Target, Cyanophage baseplate Pam3 plug gp18 domain-containing protein: MSVWYLKSGEDVDVTYTVVLEGNTYDLRLKWIDRDESWQAYIGITGEDPSASFKITNGFDLLRPYKYMDGVPNGSLYAIDLVAIWGRVDYDNFGIDKRYRLVYFDSTETVTL

Starting nanobody, numbered sequentially along the chain: EVQLVESGGGLVQAGGSLRLSCVASGIPIETVYIAWYRQPPGNERDWVATIFFDLILAADSVKGRFTVSRDNAKNTLYLQMNSLEPEDTATYYCWDRLNNIWGQGTLVTVSS

Backbone model:
Amino acid sequence: MSVWYLKSGEDVDVTYTVVLEGNTYDLRLKWIDRDESWQAYIGITGEDPSASFKITNGFDLLRPYKYMDGVPNGSLYAIDLVAIWGRVDYDNFGIDKRYRLVYFDSTETVTL
Amino acid sequence: EVQLVESGGGLVQAGGSLRLSCVASGIPIETVYIAWYRQPPGNERDWVATIFFDLILAADSVKGRFTVSRDNAKNTLYLQMNSLEPEDTATYYCWDRLNNIWGQGTLVTVSS
């Protein structure tokens, strides 16, 4: 399980280099003012992103891109630690926040 | 099949401490989304704290005073409550999000 923490309010465009299941990826998290949402971009380090998607809670964000080259085989969630009505927003995503971005390896059983 | 049983409630003076227990059966506590809620007299249930894998978050009203932990060998979740205030008086519940199962609750009364 890998967890990303985004510092609230000051880090509107950040890229992490992470090792997921033996491969190295760049994961970019960017706030898009026009859409009022966080966008993720993921791909093999040194290459253009293979997938991009809006960060929303409630489902595996990588499911539409499974089996694509440059996309890891596990699952990626914005985990809601409060479990009441809400959505991922500018200031509730990241370290010590309601929504946390979490990657689960393809060998892990995750039921949400 | 899934059961949650809370215990450890009681009467305590303001400034005192209590540790609540939530014993789970039918599910492994280590990997399950479990939250503590409380229901003050005459009010609705309020979220207190959540644990999911290594992810922990507590409500602002209890942050720094309440700590969530678990004992995987005993399949038990704990809520350590310190510096208790009369506003903490409530019935405390643990909740399994996946199965939507609540325990029966344990009453905590904090006297001034």

All structures and binding effects here come from modelling, and none has been tested by experiment.

## Design 1

L57Y/L98P changes a CDR2 leucine lying against target L81 and K97, and a CDR3 leucine against target T111. The pair is predicted to bind more tightly and becomes the template. Y57 additionally reaches target V82, D96 and R98, and P98 adds target L112. The broad ring may cover these loops better, though either substitution could be responsible.

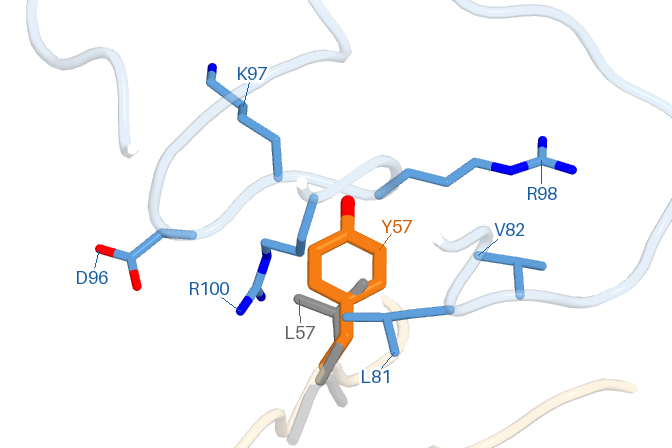
L57Y beside target L81, V82 and D96–R98, with the old side chain gray, the new one orange and target residues blue. Here and below, any dashes link polar atoms that lie close in one sampled model; the discussion ignores those that don't recur across predictions.

## Design 2

In Y33G/I56R/Y57W/W95Y, Y33 in CDR1 starts out hydrogen-bonded to the target's D80–V82 backbone. I56 bonds through its backbone to target R100, Y57 covers the neighboring loops, and W95 meets target A83. The design ranks far lower, with no reliable placement on the target. Removing the Y33 side chain is one plausible cause.

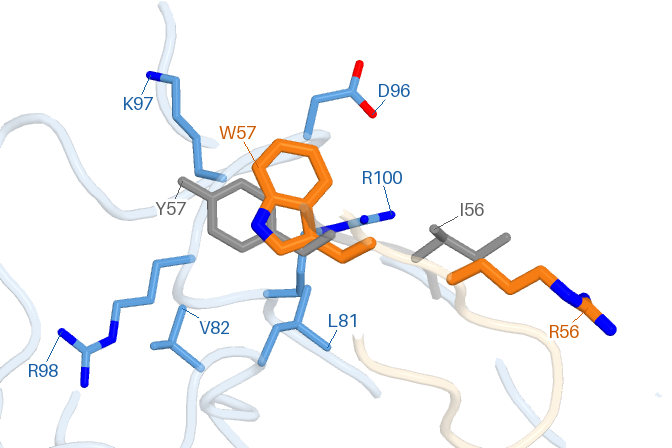
Y57W and I56R near target L81, K97 and R100.

## Design 3

T50Y/Y57M replaces two CDR2 residues touching target L81, with T50 also bonding to its backbone. It scores far below the template, and the binding mode is uncertain. Tyrosine may be too bulky for the threonine's place.

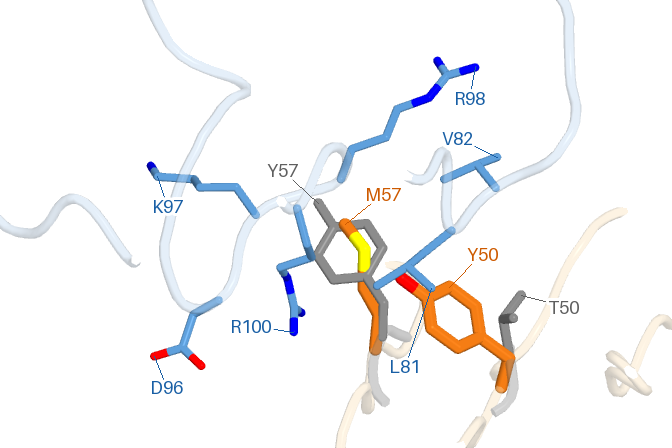
Y57M and T50Y laid onto the earlier pose, near target L81, V82 and K97.

## Design 4

Y33F/L55V removes the hydroxyl from Y33, which bonds to the target's D80–V82 backbone, and shortens L55, which rests on target L81 and R100. The modelled interaction gets weaker. V55 keeps both neighbors, while F33 still touches target D80 and L81 but makes no hydrogen bonds. That suggests the hydroxyl matters, even though binder R97 picks up backbone bonds nearby.

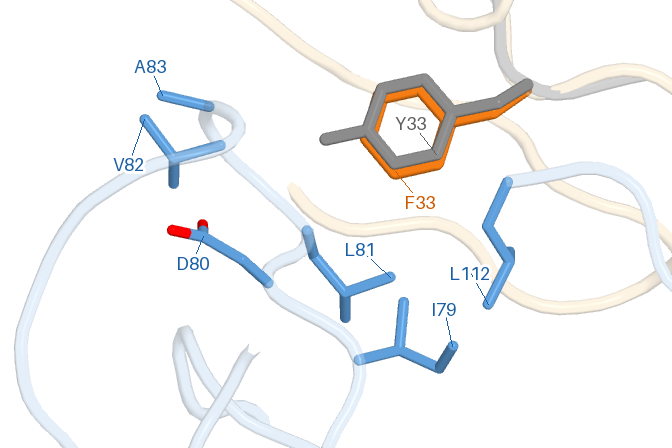
Y33F beside target D80–A83.

## Design 5

F52Y/D54E alters CDR2, where F52 sits against target I79, F104 and L112, and D54 only grazes target M1. The change is computed to be favorable and is carried forward. Y52 keeps the hydrophobic contacts and adds a hydrogen bond to the target's T111 backbone. E54 remains peripheral, so the new hydroxyl is the likelier contributor.

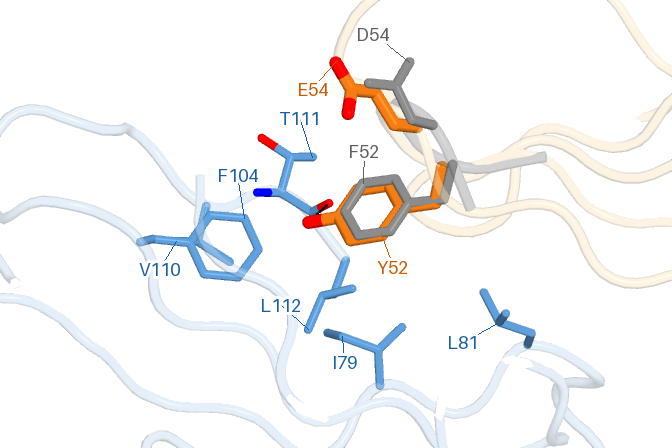
F52Y and D54E with target I79, F104, T111 and L112.

## Design 6

Y33L/Y57D replaces the tyrosines on the target's D80–A83 stretch and its D96–R98 loop. This design is predicted to bind more weakly. L33 touches only target L81, and D57 exchanges its packing for a salt bridge with target R100. The charge pair apparently cannot make up for both rings.

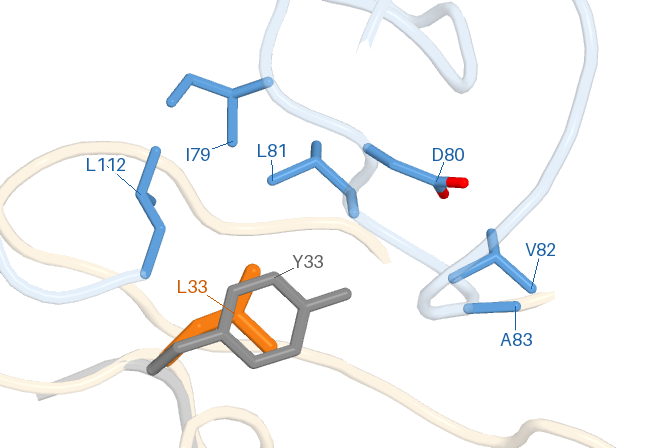
Y33L beside target D80–A83.

## Design 7

T50K/L55W/Y57W/W95F changes the three CDR2 residues gathered around target L81, plus W95 on target A83. It ranks far lower, and no dependable pose emerges. A lysine and two tryptophans may overcrowd the space around that leucine.

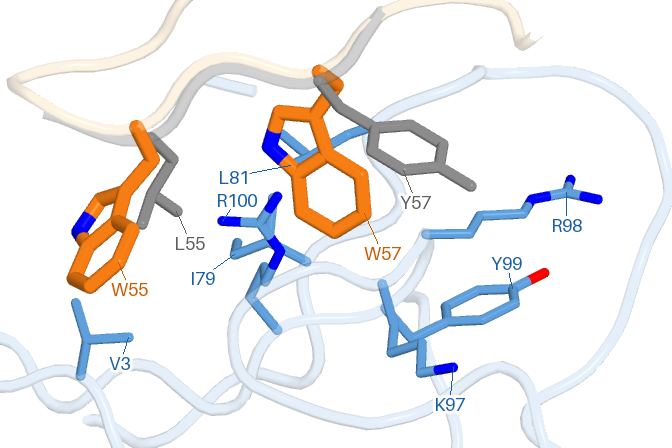
Y57W and L55W laid onto the earlier pose, near target I79, L81 and R100.

## Design 8

Y52R/F53L replaces two rings that share target F104, with Y52 also bonding to target T111 and F53 touching target M1. The modelled interaction becomes much weaker. R52 bonds to the target's D80 backbone but leaves F104 and T111, while L53 meets target Y5 and F104. Binder P98 also loses the target's C-terminus. A charged side chain probably suits this hydrophobic patch poorly.

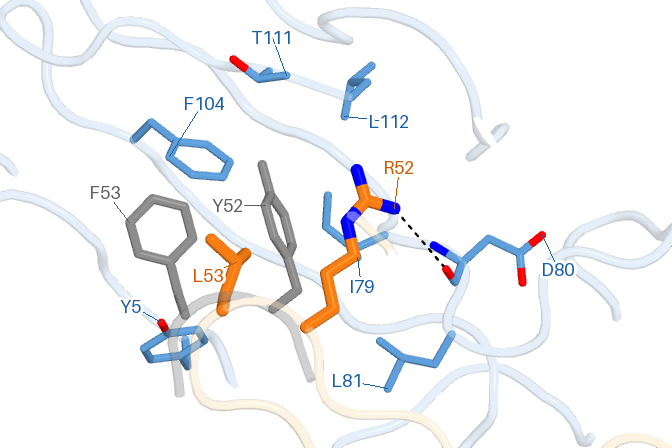
Y52R and F53L among target Y5, D80, F104 and L112.

## Design 9

Y33D/T50I/L55M/I56F alters both residues that bond to the target's L81 backbone, along with L55 and I56 at target R100. The result is computed to be strongly unfavorable, without a trustworthy pose. Isoleucine lacks threonine's hydroxyl and aspartate lacks tyrosine's reach, which could leave that backbone without partners.

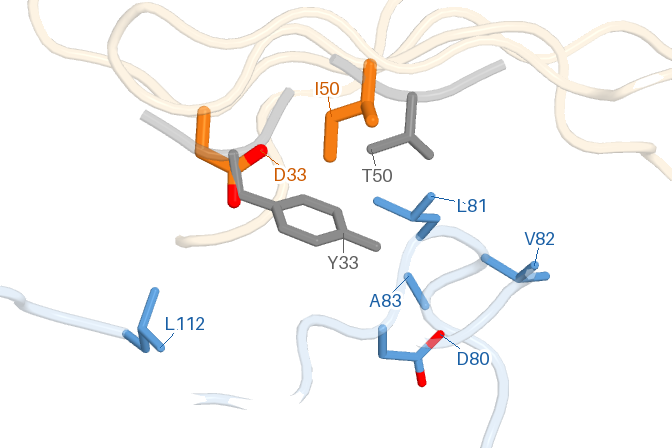
Y33D and T50I near target D80–A83.

## Design 10

Y33L/T50Q/I56V/Y57F changes Y33, T50 and Y57, all touching target L81, and I56 beside target R100. It scores far below the template and cannot be placed with confidence. Three hydroxyls disappear together, but their separate roles cannot be resolved.

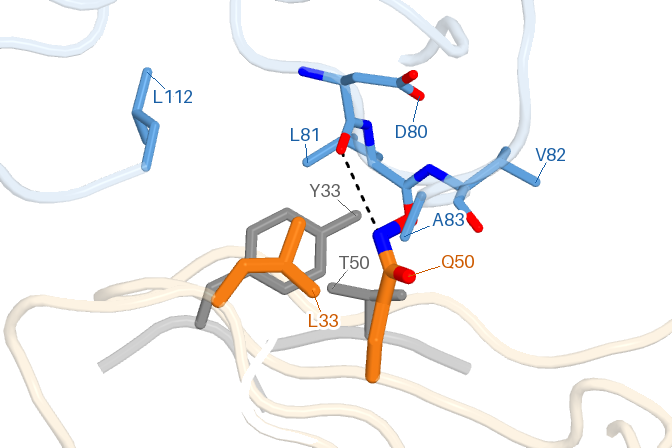
Y33L and T50Q near target L81 and V82.

## Design 11

T31I/Y33K/L55E/Y57D changes T31, which only brushes target T111, and puts charges at three positions packed around target L81. Predicted binding is much weaker, and the pose is unresolved. Burying charges against a leucine is likely to be costly.

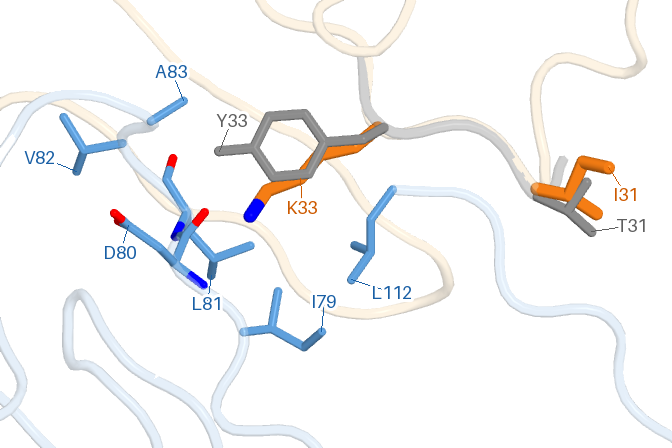
Y33K and T31I laid onto the earlier pose, near target D80–A83 and L112.

## Design 12

With I34L/F53Y/I56T/Y57E, I34 has no lasting target contact, F53 lies on target M1 and F104, I56 bonds to target R100, and Y57 spans the loops beside it. The design ranks about level with the template, which is retained. Y53 packs against target V3, Y5 and F104 and hydrogen-bonds to E108, while T56 preserves its backbone bond. E57 forms a salt bridge with target R100 but keeps only L81 of its earlier partners, and binder Y33 loses some backbone bonds. Gains and losses may cancel.

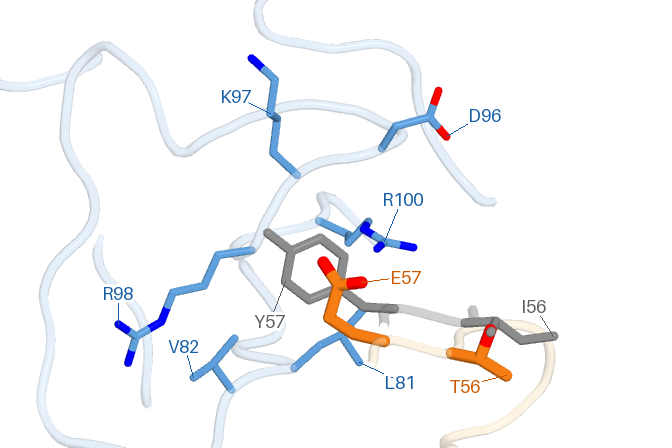
Y57E and I56T near target L81, K97 and R100.

## Design 13

Y33R/Y52L/L55R/R97L replaces Y33 on target D80–A83, Y52 on target I79 and F104, L55 on target V3, L81 and R100, and R97 on target A83. The design ranks far lower. The pose shifts: R33 bonds only to target D80, L52 no longer reaches target F104, and R55 loses steady contact. New L97 packing on target V82 and I84 apparently does not compensate.

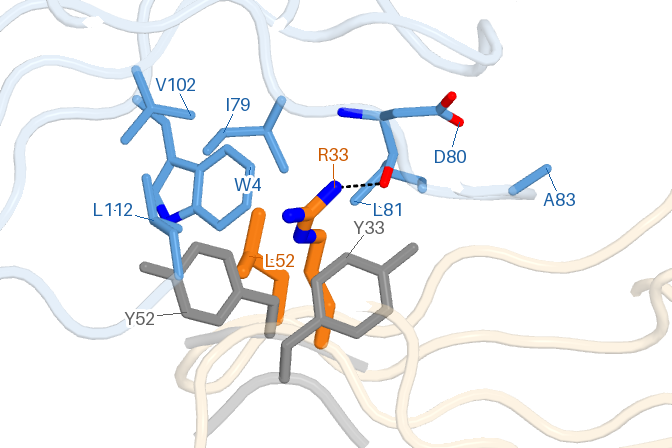
Y33R and Y52L near target I79, D80 and L81.

## Design 14

Y57W/W95F/R97Y/P98F changes Y57 on the target's D96–R98 loop and the CDR3 residues touching target A83, T111 and L112. It is computed to be strongly unfavorable, with no convincing pose. The larger rings at 57 and 98 may not fit, but the cause is unclear.

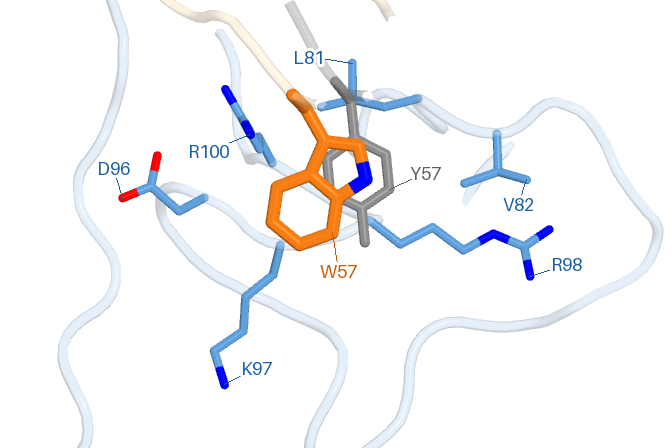
Y57W near target L81, V82 and D96–R98.

## Design 15

P28T/V32S/F53Y/I56T changes two CDR1 residues without steady target contacts, F53 on target M1 and F104, and I56, whose backbone bonds to target R100. The modelled interaction gets stronger, making this the new template. As in design 12, Y53 reaches target V3, Y5 and E108, and binder E54 gains a backbone bond to target Y5. Keeping Y57 this time may let those gains show, although indirect effects of T28 and S32 remain possible.

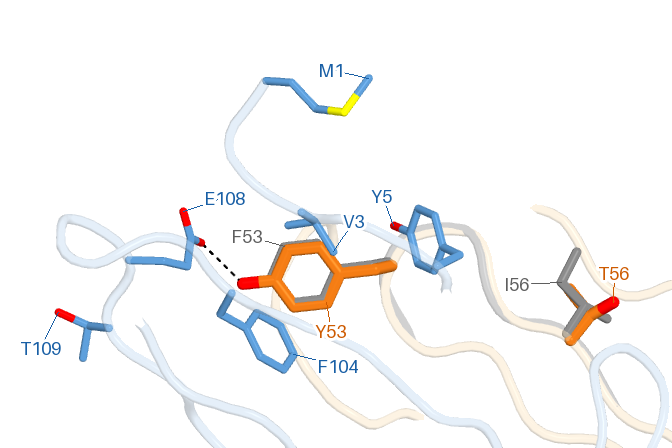
F53Y and I56T with target V3, Y5, F104 and E108.

## Design 16

Y33K/T50M replaces the two hydroxyl-bearing residues bonded to the backbone around target L81. It scores below the template. K33 bonds only to target D80, M50 touches target L81 without bonding, and binder Y52 and P98 lose target L112. Flexible side chains seem to be poor stand-ins for this hydrogen-bond network.

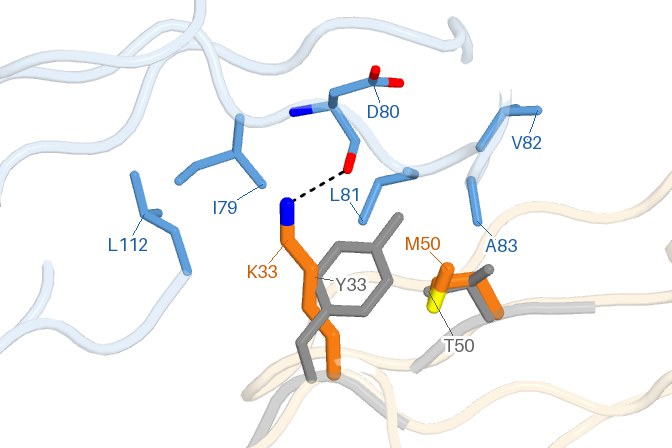
Y33K and T50M beside target D80–A83.

## Design 17

Y33T/R97G shrinks two residues that contact target A83, with Y33 also bonded along the D80–A83 backbone. The design is predicted to bind much more weakly. T33 merely skims target D80 and L112, G97 makes no steady contact, and binder Y53 slips off target V3 and Y5. Threonine has a hydroxyl but is probably too short to deliver it.

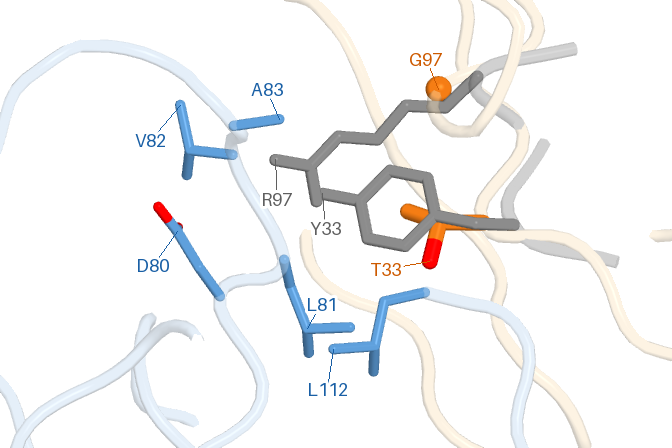
Y33T and R97G near target D80–A83 and L112.

## Design 18

L55I/Y57I changes L55, now against target Y5, I79, L81 and R100, and Y57, against target L81, V82, K97 and R98. It ranks far lower. I55 keeps only L81 and R100, I57 only L81 and K97, and binder Y53 loses its bond to target E108. Branching near the backbone may limit their reach, so hydrophobicity alone seems insufficient.

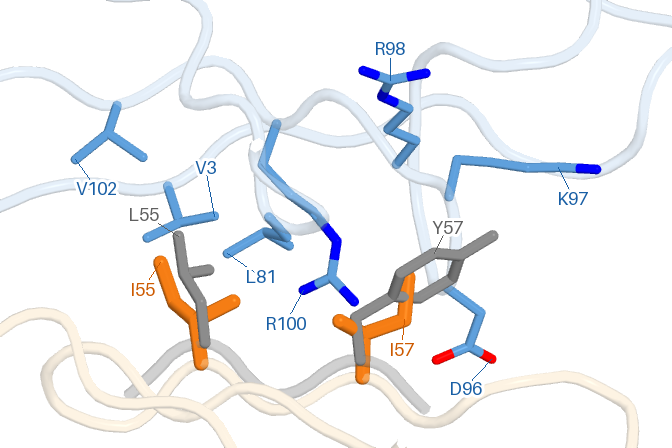
L55I and Y57I near target L81, K97 and R100.

## Design 19

Y33H/Y53G replaces the tyrosine on target D80–A83 and the one on target V3, Y5, F104 and E108. The change is computed to be unfavorable. H33 bonds to the target's L112 backbone instead, G53 hardly reaches target M1, and binder E54 leaves target Y5. Loosening both patches probably explains the drop.

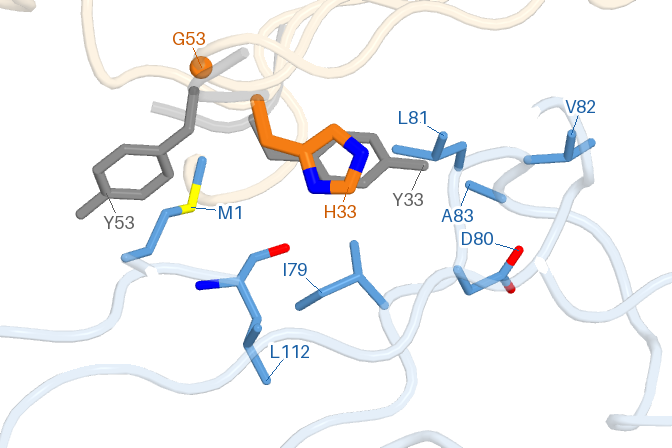
Y33H and Y53G with target M1, D80–A83 and L112.

## The best design and what the target favors

Design 15 is the best overall, carrying P28T/V32S/F52Y/F53Y/D54E/I56T/L57Y/L98P. It ranks far above the starting nanobody, with a confidently modelled interface.

Sequence: EVQLVESGGGLVQAGGSLRLSCVASGITIETSYIAWYRQPPGNERDWVATIYYELTYAADSVKGRFTVSRDNAKNTLYLQMNSLEPEDTATYYCWDRPNNIWGQGTLVTVSS

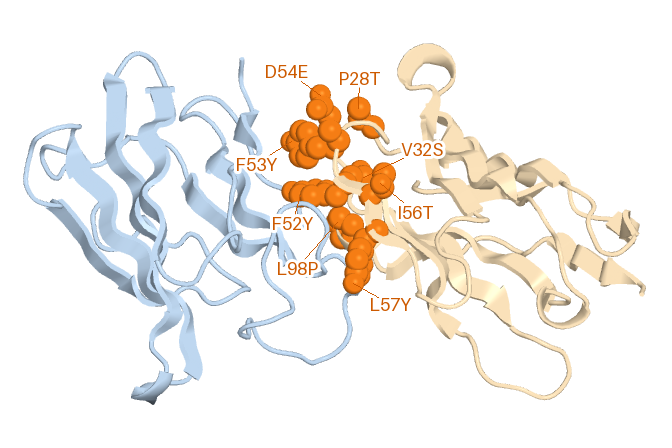
The final complex, with the target pale blue, the binder pale orange and side chains that differ from the start as orange spheres.

The predictions favor a binder that hydrogen-bonds to the target's D80–A83 backbone while covering L81. Binder Y33 and T50 supply those bonds, and every design replacing either ranks lower, although always alongside other substitutions. Leucine at 55 and tyrosine at 57 complete the packing around target L81, while position 56 bonds through its backbone and accepts isoleucine or threonine.

Tyrosines are also favored at binder positions 52 and 53, where the rings cover the hydrophobic surface around target F104 and the hydroxyls can reach T111 and E108. Binder W47 on target V82, W95 and R97 on target A83, and P98 on the target's C-terminus fill out the interface.

The models argue against shortening these tyrosines, crowding target L81 with bulkier residues, or putting charges at binder positions 33, 50, 52 and 55. A salt bridge from position 57 to target R100 can form, but no design carrying it outranks its template.